Biochemist: What is the target, and where does the binder sit on it?

Structural biologist: It is subunit E of a V-type proton ATPase from Bacillota. The binder, a nanobody, is modelled with its CDR3 loop lying along a target strand and against a neighbouring helix. Every structure and binding effect here is computed, not measured.

Biochemist: The target sequence is: MKGTEKIIAHIRADGDAEAKKIIDAASKQAEEKRAESFKAALSEYEKLMQAGNAECEDILSGSRRIAEMEAKKSVLSVKQEMISAAFDAAREEIVNMPRDKYTQFLARMAAEAAVSGMEEIVLNARDKAEVGKAVCKAANELLSAKGTPGKLTVSEETADISGGVIVRFGGIETNCSIDALIRQRRSGLSTEVAAALFE

The starting nanobody is: QVQLQESGGGLVQPGGSLRLSCTASESILSFDALGWYRQISGKERELVARIHTADGRTDYSDSVKGRFTITRDNTKNTVYLQMNSLKRGDTAVYYCNALLPGPFNEISIWGQGTQVTVSS

Co-folded model of the target and the binder:
Amino acid sequence: MKGTEKIIAHIRADGDAEAKKIIDAASKQAEEKRAESFKAALSEYEKLMQAGNAECEDILSGSRRIAEMEAKKSVLSVKQEMISAAFDAAREEIVNMPRDKYTQFLARMAAEAAVSGMEEIVLNARDKAEVGKAVCKAANELLSAKGTPGKLTVSEETADISGGVIVRFGGIETNCSIDALIRQRRSGLSTEVAAALFE
Amino acid sequence: QVQLQESGGGLVQPGGSLRLSCTASESILSFDALGWYRQISGKERELVARIHTADGRTDYSDSVKGRFTITRDNTKNTVYLQMNSLKRGDTAVYYCNALLPGPFNEISIWGQGTQVTVSS
């Protein structure tokens, strides 16, 4: 190597050293930018995953509340059906009691509802035919015993009732039907009937 | 003894209107409900409209919904039935009814009835 070759080699080495510095700096910047982009992508991924998980939890929570509400409605529906069946069974038992007992039952209801003692007794068609005269006679005896005129009469009209009696005079009607009794007592007795049926 | 006095019945043409009034002999706030029933010739008496005194809730039969309106005036002890768009099938005797509370029974007070006739 002669003097000119040594000078060329020195100039090339300086150029190579400067090029390496530029390349190393660019590589470092590229690495830093790649790391920064990966960090940003990971952060965005985590945000999307958290938002998705929150949405899933909201959907599940909403579905759970709906399912719980529907289950409560179903339990209440079954309880109401059982309470209705209990009242239906009680109605059937009352209307099918021995005729002498049923006659006394109706007579007591009529006598308790009568005010003037001249009221008209209204029955369903079956009860009118089977026990109507006996009910009226027994009710009048009860009224007379307590000092009220015993002048009740059996109506020619019948009522669409399961059983019991309607007592009317002038413009006043006292509905002592089993159907009316159940209507008046159902809300007050539903809690007691539910307790007896379920514990 | 409580009495109900009805008024406002009469003859009207199809599509016409009538207003029935029912005045009680005492405060209507003492009743559980007041309303109107009708008896079409040859049929059983049926509910037309009822107003509950505690909350003012109204009940109407399906055949009169949208045509009849029940209202009350507590200061006059009166309930009204405004009957619009009357049809021939509305021809009946209309009765005022009041319900009283009873421990073992339902006590109804009825008016004398007022005739409504829809005819041309």
């Amino acid at each position: 190597m002669k003097g000119t070759e040594k000078i060329i080699a020195h100039i090339r080495a300086d150029g190579d050293a400067e090029a390496k510095k530029i390349i190393d700096a660019a590589s470092k910047q590229a690495e830093e930018k790649r790391a920064e982009s990966f960090k940003a992508a990971l952060s965005e991924y985590e945000k999307l995953m958290q938002a998705g998980n929150a949405e899933c939890e909201d959907i599940l929570s909403g579905s759970r509340r709906i399912a719980e509400m529907e289950a409560k409605k179903s339990v209440l529906s079954v309880k109401q059906e059982m309470i209705s069946a209990a009242f239906d069974a009680a109605r059937e038992e009352i209307v099918n009691m021995p005729r002498d007992k049923y006659t006394q039952f109706l007579a007591r209801m009529a006598a308790e509802a009568a005010v003037s003692g001249m009221e008209e007794i209204v029955l369903n068609a079956r009860d009118k035919a089977e026990v109507g005269k006996a009910v009226c006679k027994a009710a009048n005896e009860l009224l007379s015993a307590k000092g009220t005129p015993g002048k009740l009469t059996v109506s020619e009209e019948t009522a669409d009732i399961s059983g019991g009696v309607i007592v009317r005079f002038g413009g006043i009607e006292t509905n002592c039907s089993i159907d009316a009794l159940i209507r008046q007592r159902r809300s007050g007795l539903s809690t007691e009937v539910a307790a007896a049926l379920f514990e | 003894q409580v009495q109900l006095q009805e008024s406002g019945g009469g003859l009207v043409q199809p599509g016409g209107s009538l207003r029935l009034s029912c005045t009680a002999s005492e405060s209507i706030l003492s009743f559980d409900a007041l309303g109107w029933y009708r008896q079409i010739s040859g049929k059983e008496r049926e509910l037309v409209a009822r107003i509950h005194t505690a909350d003012g809730r109204t009940d109407y039969s399906d055949s009169v919904k949208g045509r009849f309106t029940i209202t009350r005036d507590n200061t006059k002890n009166t309930v009204y039935l405004q009957m619009n768009s009357l049809k021939r099938g509305d021809t009946a005797v209309y009765y005022c009814n009041a319900l009283l509370p009873g421990p073992f029974n339902e006590i109804s007070i009825w008016g004398q009835g007022t005739q409504v006739t829809v005819s041309s």

Numbering runs sequentially along each chain, not by an antibody scheme. Which residues meet at the start?

Structural biologist: Binder E106, S108 and W110 form backbone-to-backbone hydrogen bonds with target N175, E173 and G171, respectively. Binder P103 through E106 reach the target helix around R183, Q184 and R185, and binder Q1 rests on target I172. Each variant is compared with the reference, the best design so far.

Biochemist: Besides its backbone bond, binder E106 forms a salt bridge with target R183 and lies against A180 and Q184. Is binding worse or better with E106->D?

Structural biologist: Far worse, by prediction, and no reliable pose emerges. Aspartate keeps the charge but is one carbon shorter, so reaching R183 probably matters.

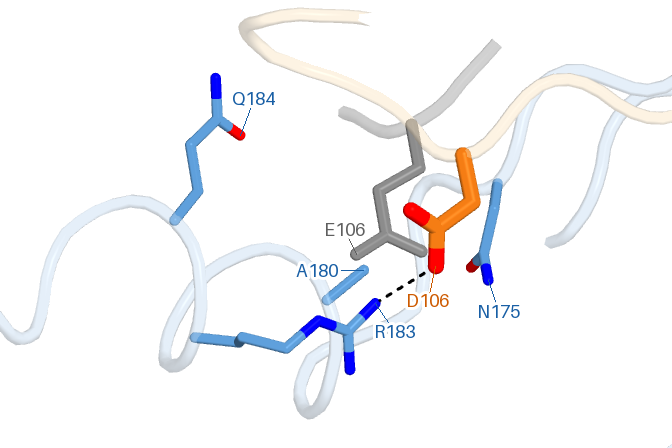
E106->D, with the old side chain gray, the new one orange, and target N175, A180, R183 and Q184 blue. Throughout, dashed lines are the polar contacts of just the one model drawn; the text goes by what most predictions agree on, which may be fewer bonds.

Biochemist: Binder N105 touches target T174 and C176 and has a backbone hydrogen bond to Q184. What happens with N105->E?

Structural biologist: Predicted binding deteriorates sharply, leaving the binder's placement uncertain. A longer, charged side chain may fit poorly between strand and helix.

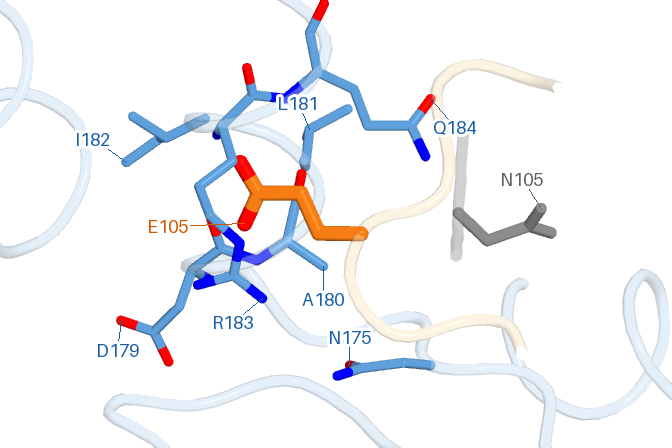
N105->E laid onto the earlier pose, near target N175 and D179 through Q184.

Biochemist: Binder P103 hydrogen-bonds through its backbone to target R185. Does the P103->A variant bind more tightly?

Structural biologist: No, computed binding is essentially unchanged, so proline stays. Alanine only brushes target Q184, suggesting that neither the ring nor that bond is essential.

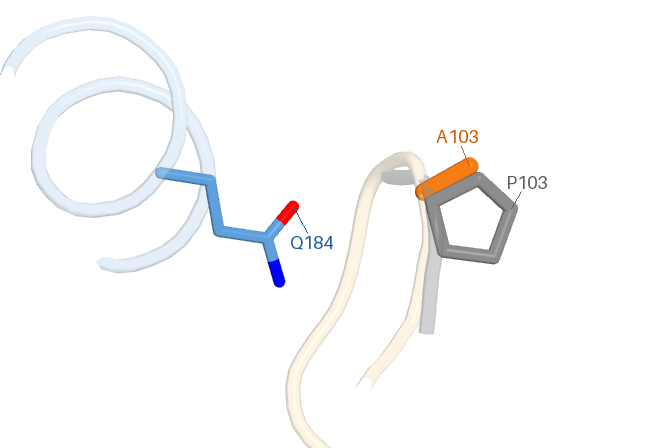
P103->A beside target Q184.

Biochemist: Binder I109 just grazes target G171 and I172. Does I109->T reduce the hold?

Structural biologist: Yes, the predicted hold is greatly reduced, with no dependable pose. Such faint contacts hardly explain that, though a smaller, more polar residue may remove useful hydrophobic bulk.

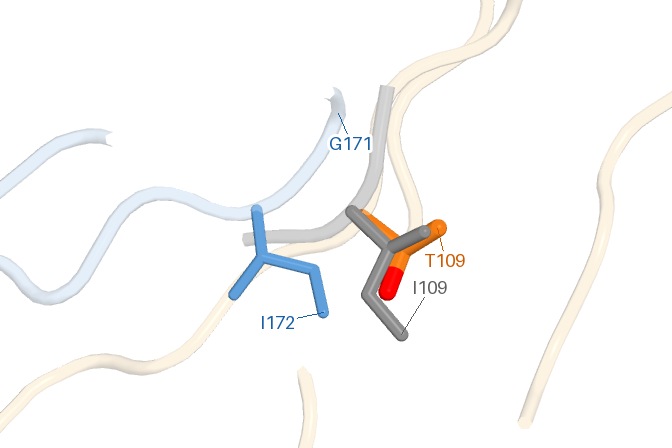
I109->T beside target G171 and I172.

Biochemist: Binder F104 lies against target R185. Is binding worse or better with F104->I?

Structural biologist: It is predicted to be much worse, and the complex cannot be placed with confidence. A flat ring can lie along an arginine, which branched isoleucine probably cannot mimic.

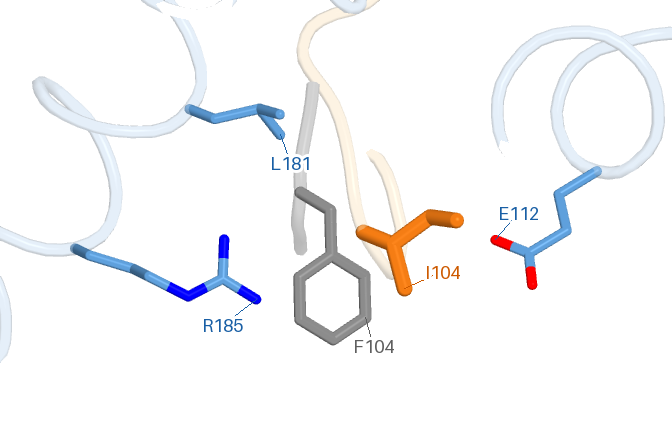
F104->I with target E112, L181 and R185.

Biochemist: Binder G102 makes only glancing contact with target Q184. What happens with G102->R?

Structural biologist: Modelled binding improves, and this becomes the reference. Arginine itself still only skims Q184. However, binder F104 gains contact with target L181, and binder E106 gains a hydrogen bond to Q184 while N105 loses its own. The benefit may be indirect, with the replacement of flexible glycine reshaping the loop.

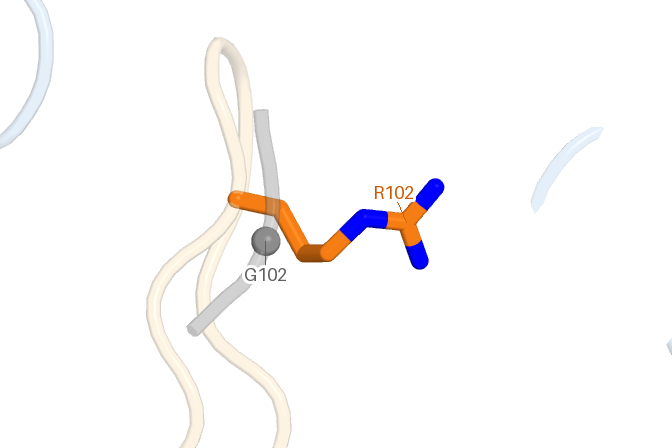
G102->R, with no target residue near enough to draw.

Biochemist: Binder I107 rests on target T174. Does the I107->H variant bind more tightly?

Structural biologist: No, binding is expected to be far weaker, and no trustworthy pose results. A polar ring probably substitutes poorly for a hydrophobic, strand-favoring side chain.

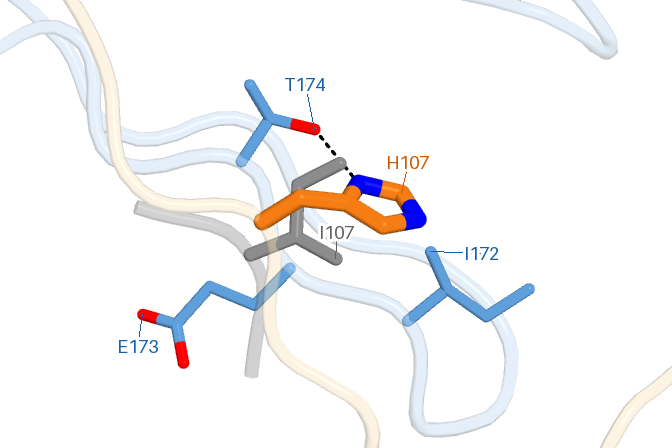
I107->H with target I172, E173 and T174.

Biochemist: Binder S108 pairs its backbone with target E173. Does S108->A loosen the hold?

Structural biologist: Yes, the computed hold is reduced. The backbone bond survives, but binder F104 loses its contact with target R185. Serine's polar group may help position the loop.

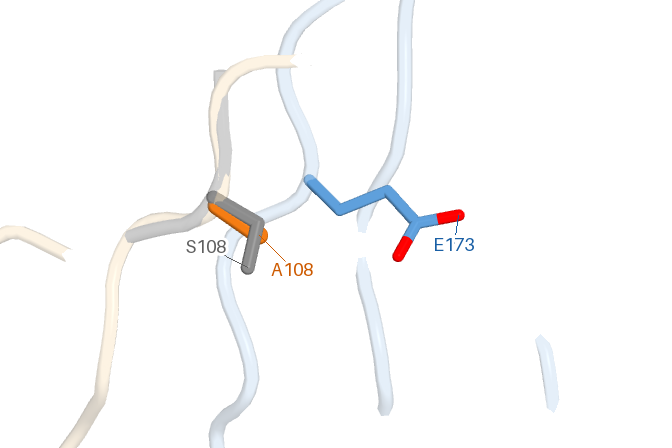
S108->A beside target E173.

Biochemist: Starting again from serine and its backbone bond to target E173, is binding worse or better with S108->N?

Structural biologist: Better, in the prediction, so it joins G102->R in the reference. The same backbone bond remains and nothing new appears, so the contacts don't explain the gain. A polar group with more reach may suit this position.

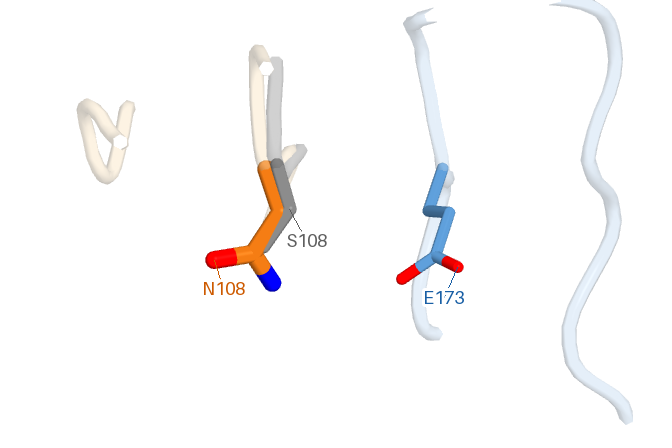
S108->N beside target E173.

Biochemist: In this reference, binder I107 only lightly touches target I172, E173 and T174. What happens with I107->R?

Structural biologist: Predicted binding falls steeply, without a credible pose. As with histidine, the likely problem is losing a branched hydrophobic residue that supports the paired strand, even when its direct contacts are slight.

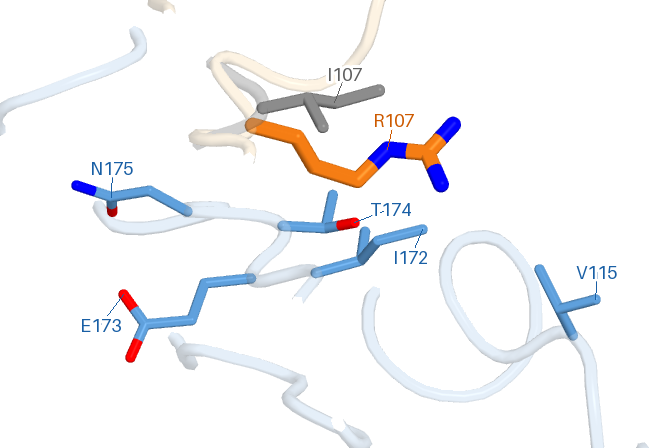
I107->R laid onto the earlier pose, with target V115 and I172 through N175.

Biochemist: Binder F104 now sits against both L181 and R185 of the target. Does the F104->E variant bind more tightly?

Structural biologist: No, modelled binding is far weaker. Glutamate merely grazes target L181, Q184 and R185. Binder E106 loses its hydrogen bond to Q184, while N105 regains its backbone bond there. An opposite charge near arginine apparently cannot replace the ring's broad surface.

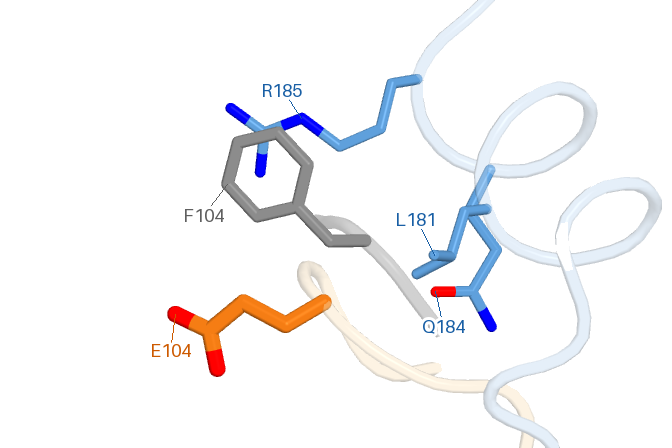
F104->E with target L181, Q184 and R185.

Biochemist: Does F104->G, removing the side chain that meets target L181 and R185, reduce the hold?

Structural biologist: Yes, the predicted hold drops greatly. Binder R102, G104 and N105 gain backbone hydrogen bonds to target Q184, but the ring's contacts vanish, and E106 loses both its bond and its packing with Q184. Together with isoleucine and glutamate, this suggests that the aromatic ring is what counts.

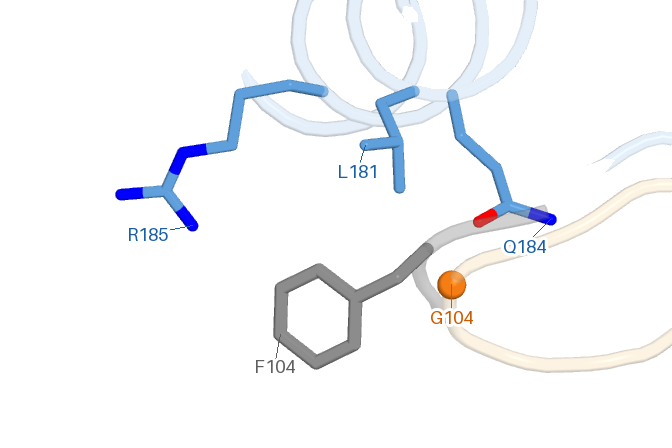
F104->G with target L181, Q184 and R185.

Biochemist: Binder N105 now rests on target C176. Is binding worse or better with N105->F?

Structural biologist: Far worse, as computed. Phenylalanine touches target E112, A113, T174 and C176, and both it and binder R102 make backbone hydrogen bonds to Q184. Yet binder F104 leaves target L181, and E106 loses its grip on Q184. The bulky ring seems to gain contacts at its neighbours' expense.

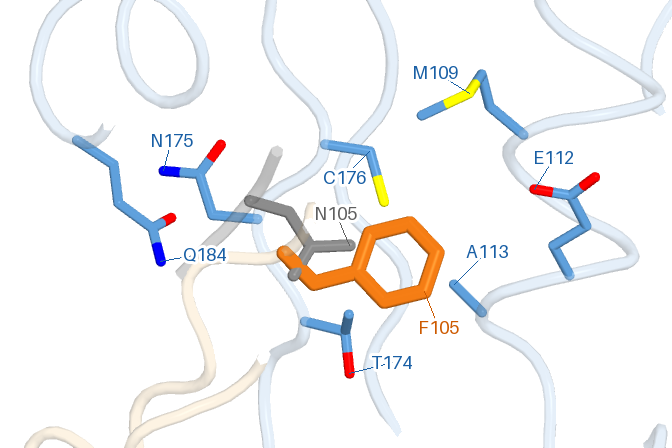
N105->F among target residues including E112, A113, T174, C176 and Q184.

Biochemist: What happens with N105->I, at that same contact with target C176?

Structural biologist: Binding is expected to deteriorate severely, and the pose is unresolved. With glutamate, phenylalanine and isoleucine all faring badly, this spot probably needs a compact, neutral, polar residue.

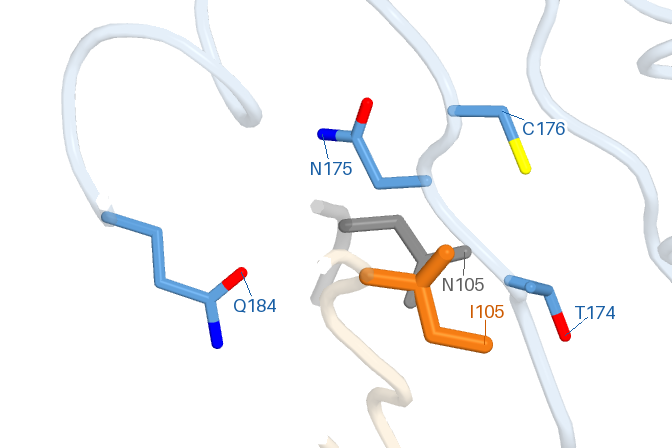
N105->I with target T174, N175, C176 and Q184.

Biochemist: Binder N108 has its backbone bond to target E173. Does the N108->Y variant bind more tightly?

Structural biologist: No, predicted binding is about level, so asparagine stays. Tyrosine keeps the bond and adds contact with target N175. The position seems to accept polar-tipped side chains of quite different sizes.

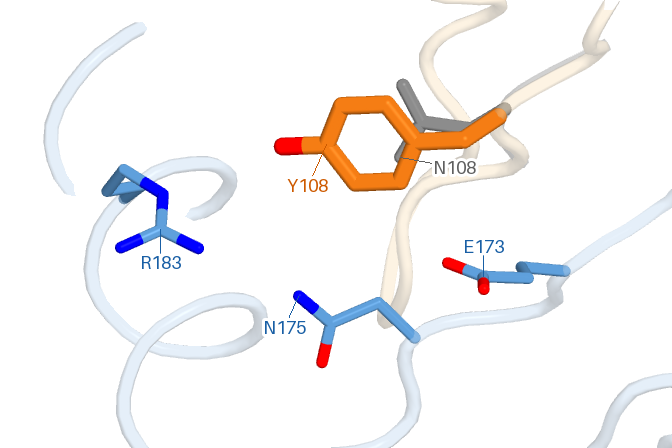
N108->Y with target E173, N175 and R183.

Biochemist: Binder I109 now only brushes target G171. Does I109->Y weaken the hold?

Structural biologist: No, the modelled hold becomes firmer, and the change enters the reference. Tyrosine settles against target I172. Its ring probably supplies more hydrophobic surface there, consistent with the loss for smaller threonine.

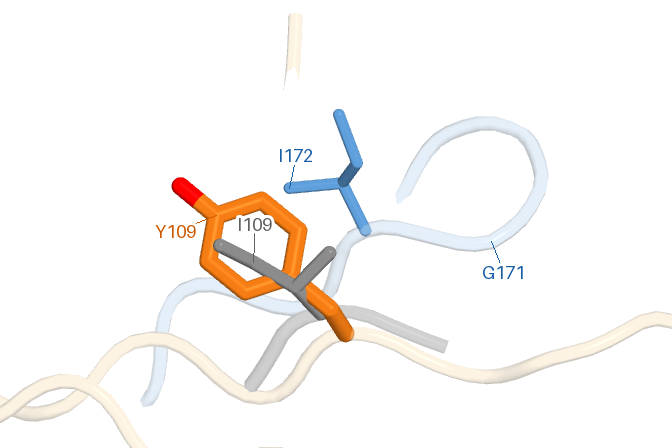
I109->Y beside target G171 and I172.

Biochemist: Binder D55, in CDR2, has no lasting contact with the target. What happens with D55->G?

Structural biologist: Computed binding stays about the same, and aspartate is retained. Glycine makes no consistent contact either, presumably because the position lies outside the interface.

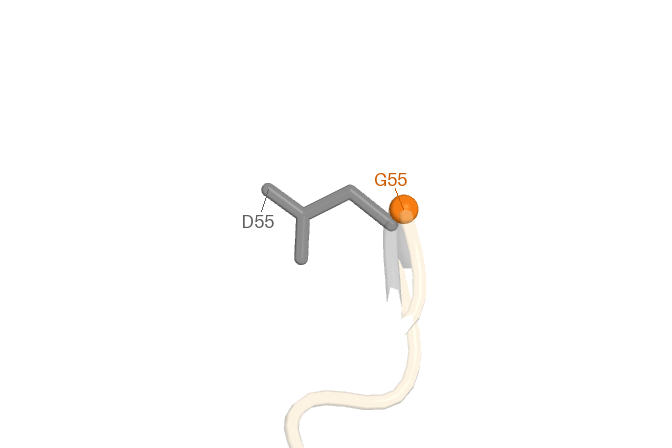
D55->G, with no target residue near enough to draw.

Biochemist: Which design is best overall?

Structural biologist: The one carrying G102->R, S108->N and I109->Y. It is predicted to bind far better than the start, with a confidently modelled interface. Its sequence is: QVQLQESGGGLVQPGGSLRLSCTASESILSFDALGWYRQISGKERELVARIHTADGRTDYSDSVKGRFTITRDNTKNTVYLQMNSLKRGDTAVYYCNALLPRPFNEINYWGQGTQVTVSS

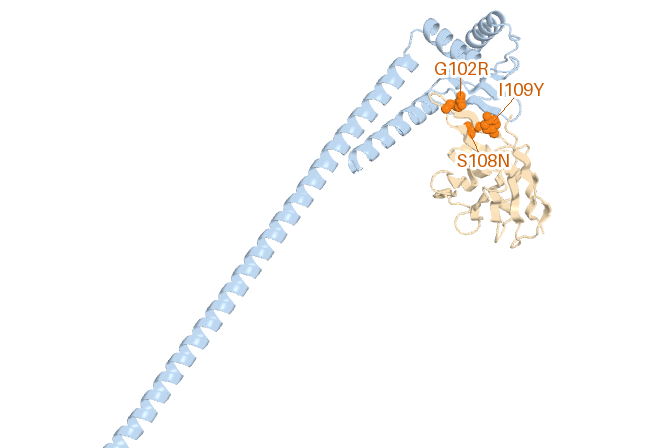
The final complex, with the target pale blue, the binder pale orange, and the side chains changed from the start as orange spheres.

Biochemist: So what does this target want from a binder?

Structural biologist: The predictions favor backbone pairing from binder positions 106, 108 and 110 to target N175, E173 and G171, supported by specific side chains. On the binder, they favor an aromatic ring at 104 against target L181 and R185, a compact asparagine at 105 against target C176, and glutamate at 106, long enough to reach target R183 and Q184. They also favor hydrophobic isoleucine at 107, asparagine or tyrosine at 108, tyrosine at 109 against target I172, and arginine over glycine at 102.

They argue against shortening 106, removing the ring at 104, putting charge or hydrophobic bulk at 105, placing histidine or arginine at 107, and trimming 108 to alanine or 109 to threonine. Positions 55 and 103 tolerate the changes tried. Extra contacts alone do not ensure better predicted binding, especially when F104 and E106 give up contacts with the target helix in exchange.